The target is a DUF2384 domain-containing protein from Actinomycetota.

Target sequence: MRSPSRAIDESTPTRTLPPDLNDPTTVARLSVEAVRLVDQIADAWRLTLDQRCSLLGGINPSTYTRRAKNPDVVRLSVDELTRASYLTGIYRALHTIYPDPVADDWMLIANRNPLFAGVTPYTHAARGGIIALADIRTLLDGYRGGR

Starting minibinder sequence: MSAIERLLNSLLRRLKRLLKKADGEDAKILKDAIKKLKRGIITEYIYVFSSWFPLPGDDDGIDDEEYEEMAEVIDDAIDEIEELIEKFSKKFKQ

Backbone model:
């Protein structure tokens, strides 16, 4: 028996309005989803605890672990939510461009593209923060369009 | 948690229980199914998150083509996994 389709159970996004990050209910909802999603993406990329913390802006490892264990009470900063947004976009773009195993390996393989100049995309992102995440997203958007 | 998220996680738990009973080729099939189901779970989480927070470069959100591709990944995972669970549940009940 078929499960309910996404179109039936979810509001269909024809346009996504920017979230009101001054609204505590919005921040709480986004924070729970961001923690769950980032943890799943980080697992898929096989990131160490320290690597996960670096991508979230250098948070303490104990903070990351507590959030992943109990995401329902978490409140992320705007910086952390923005990072989660970029990481999600990067994950989605990679899986559009590459076969799943290649997509999951990409962040930790040294990359010759001038943006990375022989370091891994992970290292570039960890060193450069949100701007570096944006650089990576822009690069991947070029691959999708230029295929 | 949405109904789809609950369904996907329930299927994952059932596959893991079946895997404990399996060996050889059966274990390979179940491990591959678990991998596919986990991809569907991440895809559902992406859909939920991106419906609340626009992804960079997606000023209008997920377009119709991307939405259909994500929905297809989830639906294919569900359909395949439910068939495998039925098959192996019967096989392992004697």
């Amino acid at each position: 028996m078929r499960s309910p389709s996404r179109a039936i159970d979810e509001s269909t996004p024809t346009r996504t309005l920017p979230p009101d990050l001054n609204d505590p209910t919005t921040v709480a909802r986004l924070s729970v989803e961001a923690v769950r999603l980032v943890d799943q993406i980080a697992d898929a990329w096989r990131l160490t605890l320290d690597q996960r913390c670096s991508l979230l802006g250098g948070i303490n490892p104990s903070t990351y672990t507590r959030r992943a264990k109990n995401p329902d009470v978490v409140r992320l900063s705007v910086d952390e939510l923005t990072r989660a947004s970029y990481l999600t976009g990067i994950y989605r773009a990679l899986h559009t461009i590459y076969p799943d195993p290649v997509a999951d390996d990409w962040m930790l393989i040294a990359n010759r593209n001038p943006l990375f100049a022989g370091v891994t995309p992970y290292t570039h992102a960890a060193r450069g923060g949100i701007i570096a995440l944006a650089d990576i997203r822009t690069l991947l958007d070029g691959y999708r369009g230029g295929r | 948690m949405s109904a789809i998220e609950r369904l996907l996680n329930s299927l994952l738990r059932r596959l893991k229980r079946l895997l404990k009973k399996a060996d050889g080729e059966d274990a390979k099939i179940l491990k591959d199914a678990i991998k596919k189901l986990k991809r569907g779970i991440i895809t559902e989480y992406i859909y939920v998150f991106s419906s609340w927070f626009p992804l960079p470069g997606d000023d209008d959100g997920i377009d119709d083509e991307e939405y259909e591709e994500m929905a297809e990944v989830i639906d294919d995972a569900i359909d395949e996994i439910e068939e495998l669970i039925e098959k192996f549940s019967k096989k392992f009940k004697q």

Every structure and binding outcome here is a computed prediction, and none comes from measurement.

## Candidate 1: Tyr45Phe/Leu55Phe

Binder Tyr45, in helix 2, lies against target Arg36, Leu37 and Gln40, while Leu55, in the following loop, meets target Ser85 and Thr88. Is Tyr45Phe/Leu55Phe an upgrade or a downgrade for binding?

Result: A predicted downgrade, so the starting design remains the baseline. Phe45 keeps the same neighbours, but Phe55 only grazes target Ser85, and binder Pro56 loses its contact with Ser85 and its backbone hydrogen bond to target Arg137. The bulkier ring may unseat the loop, although neither substitution is tested alone.

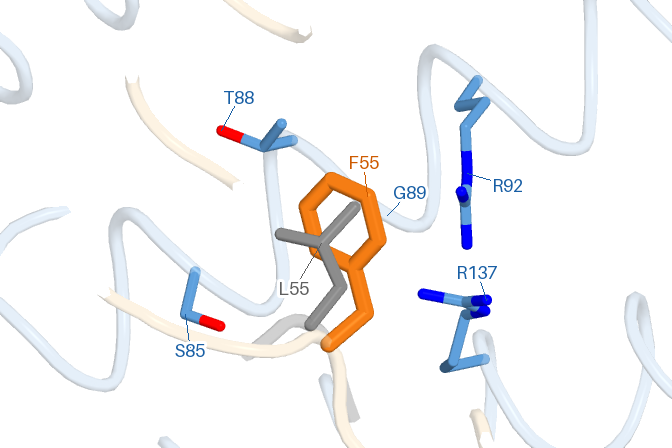
Leu55Phe, with the old side chain gray, the new one orange and target residues, including Ser85, Thr88 and Arg137, blue. In every panel, a dashed line is a polar contact in that particular model; some don't hold up in repeat predictions, and the text doesn't count them.

## Candidate 2: Glu44Gln/Leu55Pro

Binder Glu44, in helix 2, has no stable target partner, and Leu55 rests on target Ser85 and Thr88. How would you summarise the binding consequence of Glu44Gln/Leu55Pro?

Result: Predicted binding is essentially unaltered, and the baseline stays. Gln44 meets target Ile8 and Pro55 meets target Gly89. Binder Tyr67 gains a hydrogen bond to the Ile8 backbone, and binder Asp76 a salt bridge to target Arg2. These gains may simply offset the lost leucine packing.

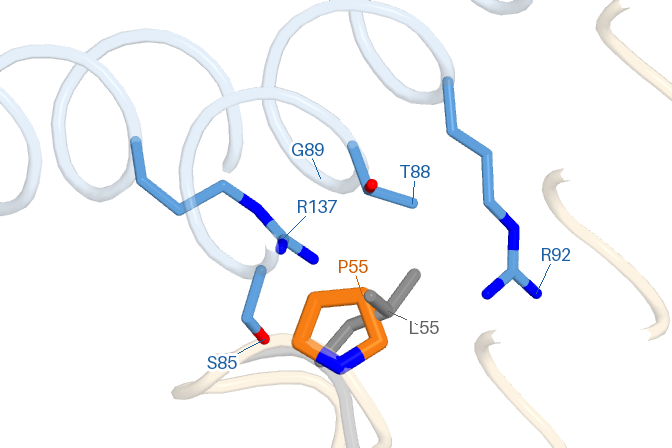
Leu55Pro with target Ser85, Thr88 and Gly89.

## Candidate 3: Leu7Gln/Tyr67Phe

Neither binder Leu7, in helix 1, nor Tyr67, in helix 3, touches the target consistently. Do you think Leu7Gln/Tyr67Phe holds the target more firmly than the baseline does?

Result: No, about as firmly in the prediction, and neither substitution is kept. Gln7 hydrogen-bonds to target Arg2, but such a bond may gain little over bonding to water.

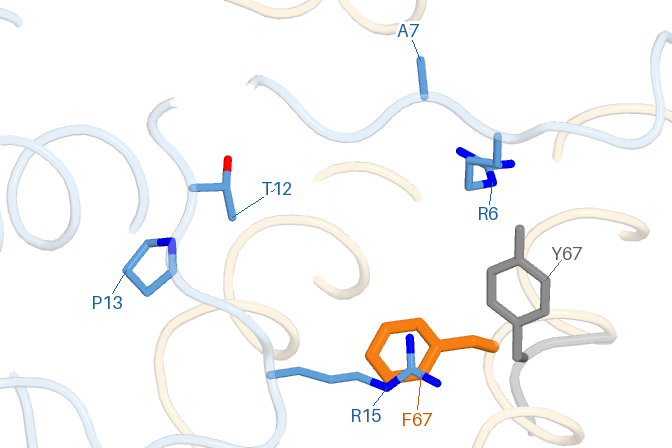
Tyr67Phe with target Arg6, Thr12 and Arg15.

## Candidate 4: Tyr47Gln

Binder Tyr47, in helix 2, just brushes target Thr12. How does Tyr47Gln affect the thermodynamic favourability of binding?

Result: It is predicted to be largely unaffected, and the baseline stands. Gln47 makes no lasting target contact, while binder Arg39 adds packing against target Asp100. The ring at 47 seems to contribute little in this pose.

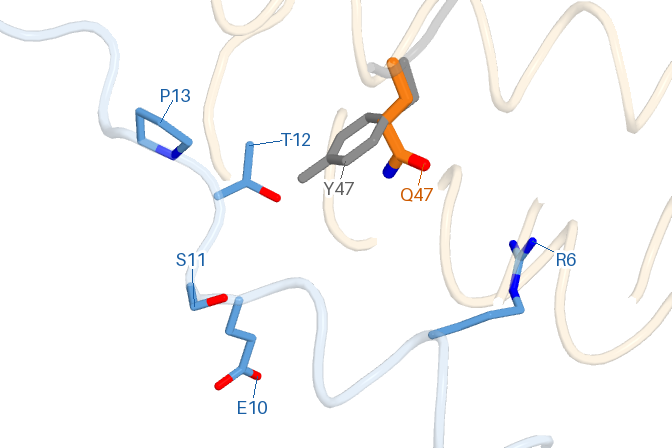
Tyr47Gln with target Ser11, Thr12 and Pro13.

## Candidate 5: Arg39Lys

Binder Arg39, in helix 2, lies against target His95, hydrogen-bonds to it and forms a salt bridge with target Asp100. Should Arg39Lys be avoided?

Result: Not necessarily; it is predicted to be neutral, though it is not adopted. Lys39 loses His95 but touches Asp100 and preserves the salt bridge, suggesting that a positive charge is enough here.

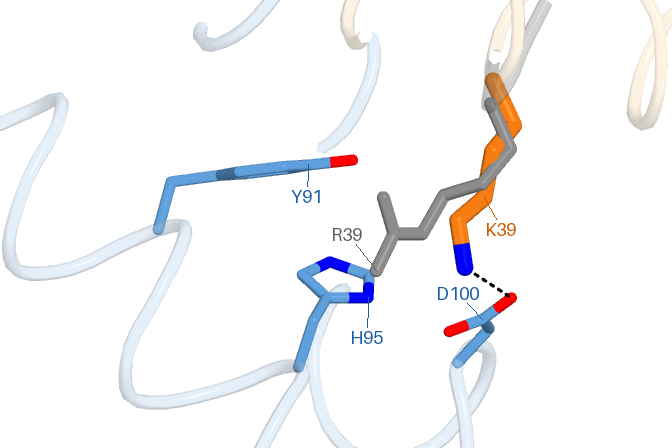
Arg39Lys with target Tyr91, His95 and Asp100.

## Candidate 6: Tyr47Glu

Binder Tyr47, with its glancing contact to target Thr12, now becomes acidic. Does Tyr47Glu outperform the baseline at binding?

Result: No, they are predicted to perform alike, and tyrosine stays. Like glutamine, Glu47 finds no regular target partner, which again points to a tolerant position.

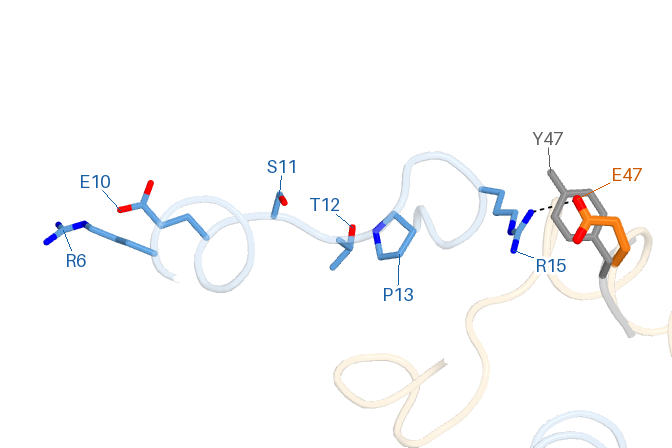
Tyr47Glu with target Arg6, Thr12 and Arg15.

## Candidate 7: Phe49Leu/Trp52Leu

Binder Phe49, in helix 2, sits among target Glu33, Ala34, Leu37, Ala84 and Ser85. Trp52, in the binder's loop, covers target Arg29 and Leu30. Is Phe49Leu/Trp52Leu an upgrade or a downgrade?

Result: A downgrade in predicted binding, and it is set aside. Leu49 retains only Leu37, and Leu52 only Arg29. The binder shifts, its Arg39 reaching target Tyr91 and its Pro56 losing the hydrogen bond to target Arg137. Leucines probably cannot cover the surface that the two aromatic side chains span.

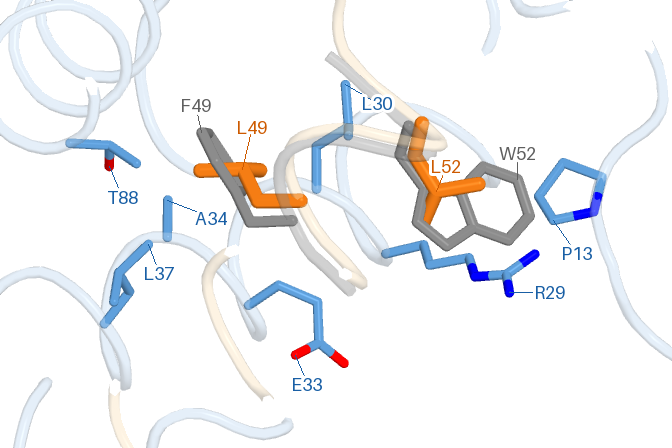
Phe49Leu/Trp52Leu with target Arg29, Leu30, Ala34 and Leu37.

## Candidate 8: Tyr47Gln/Phe53Met

Binder Tyr47 skims target Thr12, while Phe53, in the loop, nestles among target Pro19, Leu21, Leu30, Leu81 and Ser85. What, in brief, does Tyr47Gln/Phe53Met do to binding?

Result: Predicted binding is greatly reduced, and the baseline holds. The binder cannot be placed reliably, so there are no new contacts to read. Since Tyr47Gln alone is neutral, suspicion falls on Met53, whose flexible chain may be a poor stand-in for the ring in this hydrophobic patch.

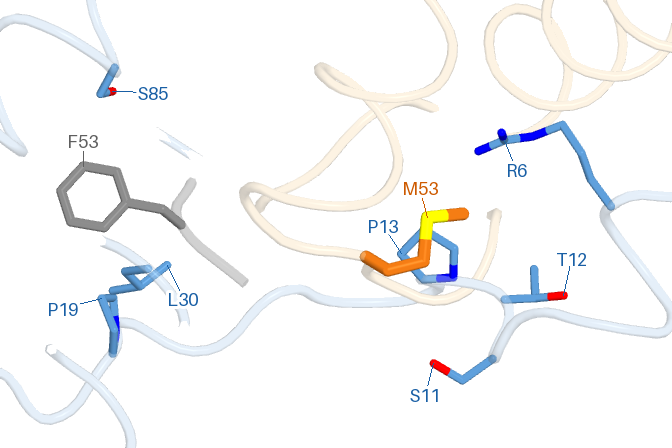
Phe53Met, with the variant laid onto the baseline's pose, shown with target Pro19, Leu30 and Ser85.

## Candidate 9: Ile46Val/Phe49Gly

Binder Ile46 contacts target Leu37, Thr88 and Tyr91. One helical turn along, Phe49 spans target Glu33, Ala34, Leu37, Ala84 and Ser85. Would you expect Ile46Val/Phe49Gly to hold the target more firmly?

Result: No, far less firmly by prediction, and the pair is discarded. No dependable binding arrangement emerges. Both substitutions remove hydrophobic bulk, and glycine may also loosen helix 2, but their shares cannot be separated.

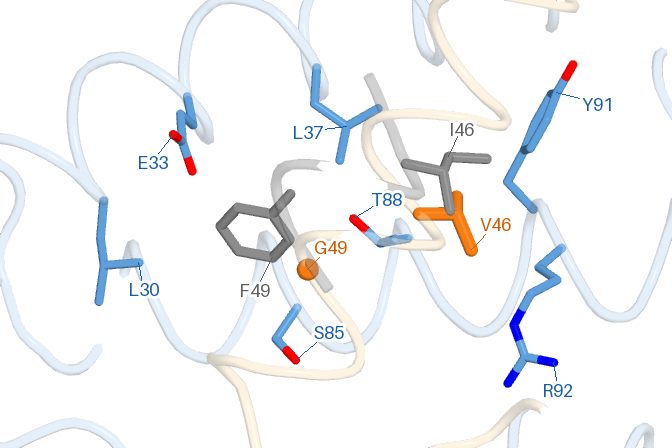
Ile46Val/Phe49Gly with target Glu33, Leu37, Thr88 and Tyr91.

## Candidate 10: Ser2Thr/Tyr67Phe

Binder Ser2, near the amino terminus, and Tyr67, in helix 3, both lack persistent target contacts. How does Ser2Thr/Tyr67Phe affect the favourability of binding?

Result: It goes up in the prediction, and this becomes the baseline. Neither new residue engages the target steadily, although binder Asp79 gains a salt bridge to target Arg2. The local contacts do not explain the gain, and Tyr67Phe brings none when paired with Leu7Gln.

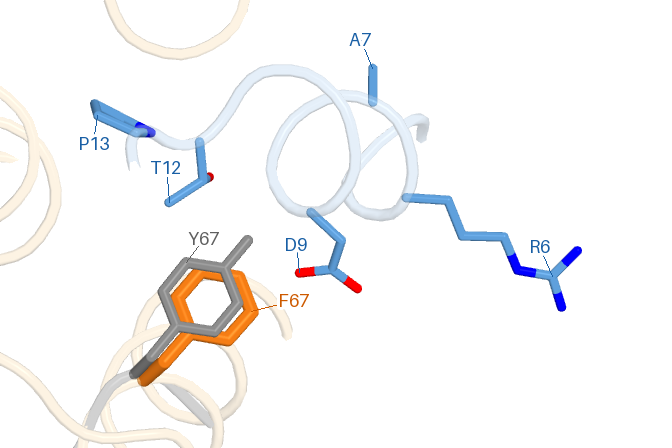
Tyr67Phe with target Arg6, Ala7 and Asp9.

## Candidate 11: Arg39Lys/Ile46Met

In this baseline, binder Arg39 engages target His95 and Asp100, and binder Ile46 fits against target Leu37, Thr88, Tyr91 and Arg92. Should Arg39Lys/Ile46Met be avoided?

Result: Yes, predicted binding drops sharply, and the baseline is retained. The modelled complex is too uncertain to show contacts. Arg39Lys is neutral on the starting design, so Met46 is the likelier cause; the site may need isoleucine's compact, branched shape.

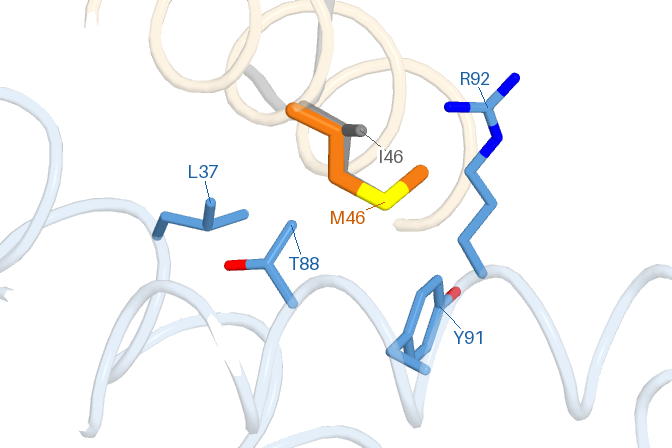
Ile46Met with target Leu37, Thr88, Tyr91 and Arg92.

## Candidate 12: Ser51Ala/Val73Ser

Binder Ser51, in helix 2, makes a backbone hydrogen bond with target Thr16, while Val73, in binder helix 3, has no regular target contact. Does Ser51Ala/Val73Ser outperform the baseline?

Result: No, it is predicted to underperform by a wide margin and is dropped. Ala51 only brushes target Pro13 and Thr16. Binder Arg39 trades packing on target His95 for a salt bridge to target Asp104, and binder Asp79 loses its bridge. Binder Phe49 and Phe53 gain target Ala84 and Leu81, respectively. The lost hydrogen bond may matter, or polar Ser73 may weaken the binder's own fold.

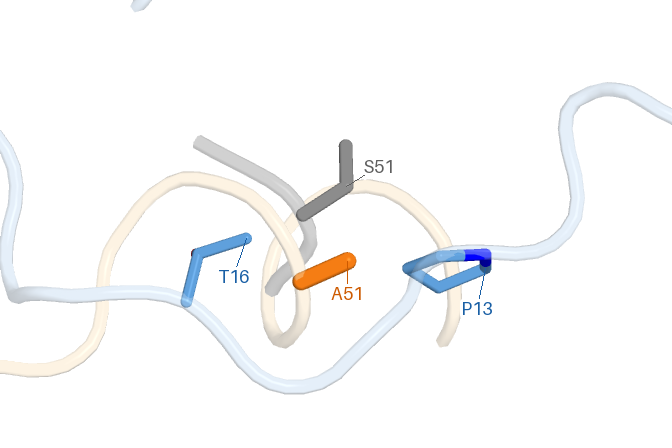
Ser51Ala with target Pro13 and Thr16.

## Candidate 13: Glu65Lys

Binder Glu65, in helix 3, has no settled partner on the target. Is the charge reversal Glu65Lys an upgrade or a downgrade?

Result: Neither; it is a predicted sideways move and is not carried forward. Lys65 also finds no partner. The bridge from binder Asp79 to target Arg2 disappears, suggesting that it is dispensable.

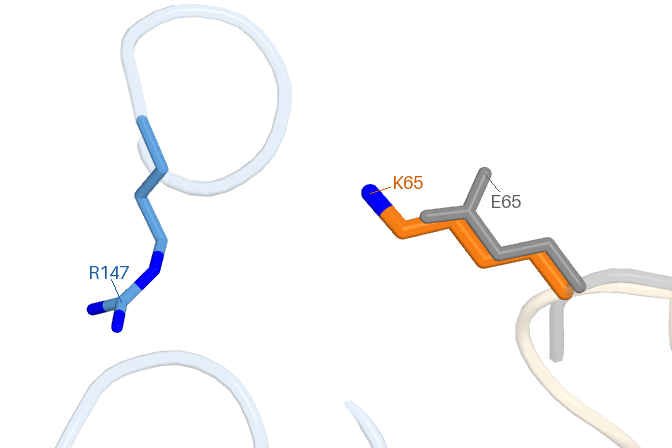
Glu65Lys with target Arg147.

## Candidate 14: Asp59Gly

Binder Asp59 lies in the loop between helices 2 and 3, without a sustained target contact. How would you sum up the effect of Asp59Gly?

Result: Predicted binding is enhanced, giving a new baseline. Gly59 lightly touches target Arg137 and Asp141, and the binder repositions. Its Ile4 and Glu44 reach target Arg2 and its Arg39 meets target Tyr91, while its Glu66 and Asp79 lose salt bridges to target Arg144 and Arg2. Glycine may let the loop turn more easily, or relieve charge repulsion near Asp141.

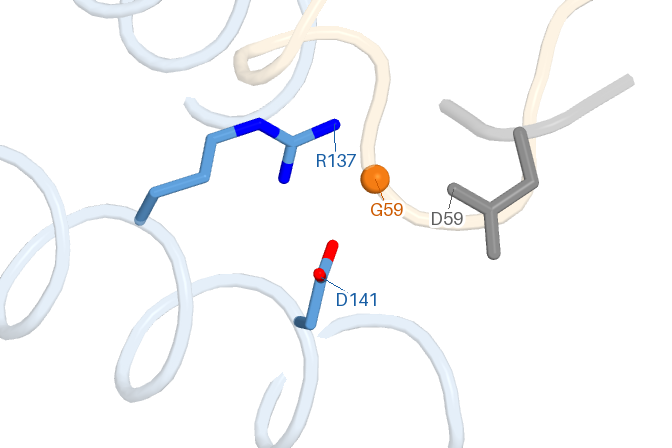
Asp59Gly with target Arg137 and Asp141, the old binder laid onto the new pose.

## Candidate 15: Tyr45Asn/Met70Ile

Binder Tyr45 lies across target Arg36, Leu37 and Gln40, while Met70, in binder helix 3, grazes target Arg92. What is your view: does Tyr45Asn/Met70Ile leave the target more firmly bound?

Result: No, much less firmly as modelled, so the baseline stays. Asn45 keeps only Gln40, through a hydrogen bond, and Ile70 has no stable contact. The binder moves, gaining loop packing on target Leu81, Ser85 and Thr88 but losing interactions with target Arg2, Tyr91 and His95. A small amide probably cannot replace the ring's broad surface, though Ile70 may contribute.

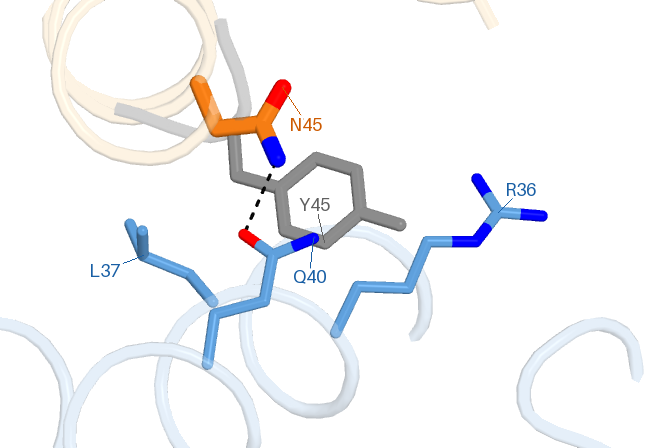
Tyr45Asn with target Arg36, Leu37 and Gln40.

## Candidate 16: Phe53Asp/Phe67His

Binder Phe53 now contacts target Thr14, Pro19, Thr26 and Leu30, and binder Phe67 leans on target Arg15. How does Phe53Asp/Phe67His affect the favourability of binding?

Result: It goes up greatly in the prediction, and both substitutions are kept. Asp53 touches Pro19 and forms a salt bridge with target Arg29, while His67 rests on target Ile8. As the binder resettles, its Ile4 meets target Ala7, its Gly61 makes a backbone hydrogen bond to target Arg92, and its Glu66 regains target Arg144. The Arg2 contacts and the Arg39 packing on Tyr91 are lost. Charge pairing may give the loop an alternative seat that methionine cannot, but neither substitution can be credited alone.

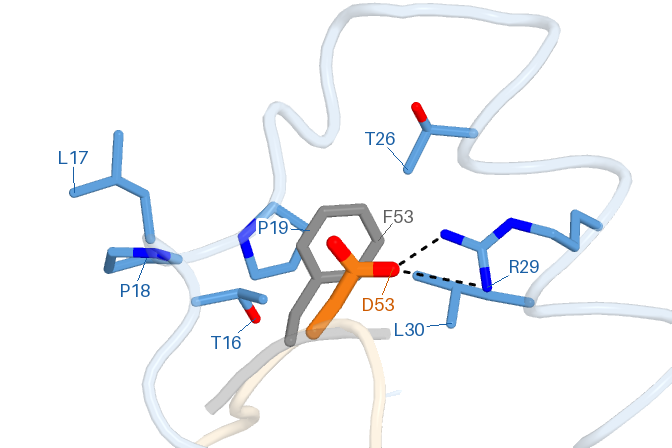
Phe53Asp with target Pro19, Thr26, Arg29 and Leu30.

## What the predictions favour

The best design is candidate 16, predicted to bind far better than the start. It carries Ser2Thr/Phe53Asp/Asp59Gly/Tyr67His.

Its sequence: MTAIERLLNSLLRRLKRLLKKADGEDAKILKDAIKKLKRGIITEYIYVFSSWDPLPGDGDGIDDEEHEEMAEVIDDAIDEIEELIEKFSKKFKQ

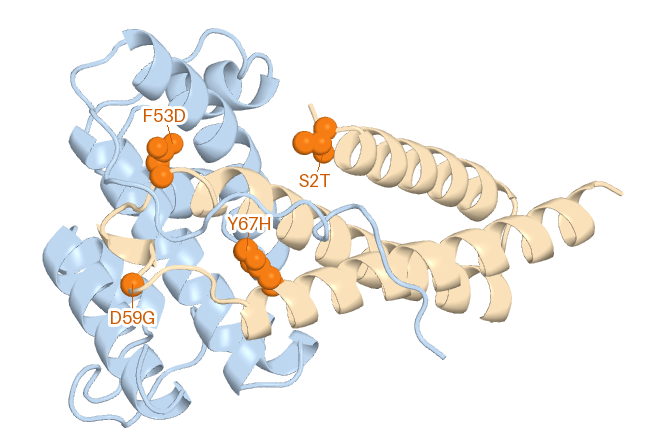
The whole final complex, with the target pale blue, the binder pale orange and side chains that differ from the start as orange spheres.

The predictions favour a hydrophobic face on binder helix 2, laid over target Leu37, Gln40, Thr88 and Tyr91. That means isoleucines at 42 and 46 and aromatic rings at 45 and 49. Binder position 39 suits a positive charge facing target Asp100, while 47 tolerates polar replacements in the starting design.

Beyond this face, they favour an acidic loop and helix 3, with binder Asp53, Asp60 and Glu66 pairing with target Arg29, Arg147, and Arg92 and Arg144, respectively. Glycine is preferred at binder position 59, and Asp53 is supported only together with His67, against target Ile8.

They argue against shrinking binder residues 45, 46, 49 or 52, against methionine at 46 or 53, and against Tyr45Phe/Leu55Phe and Ser51Ala/Val73Ser, although every one of these warnings comes from paired substitutions.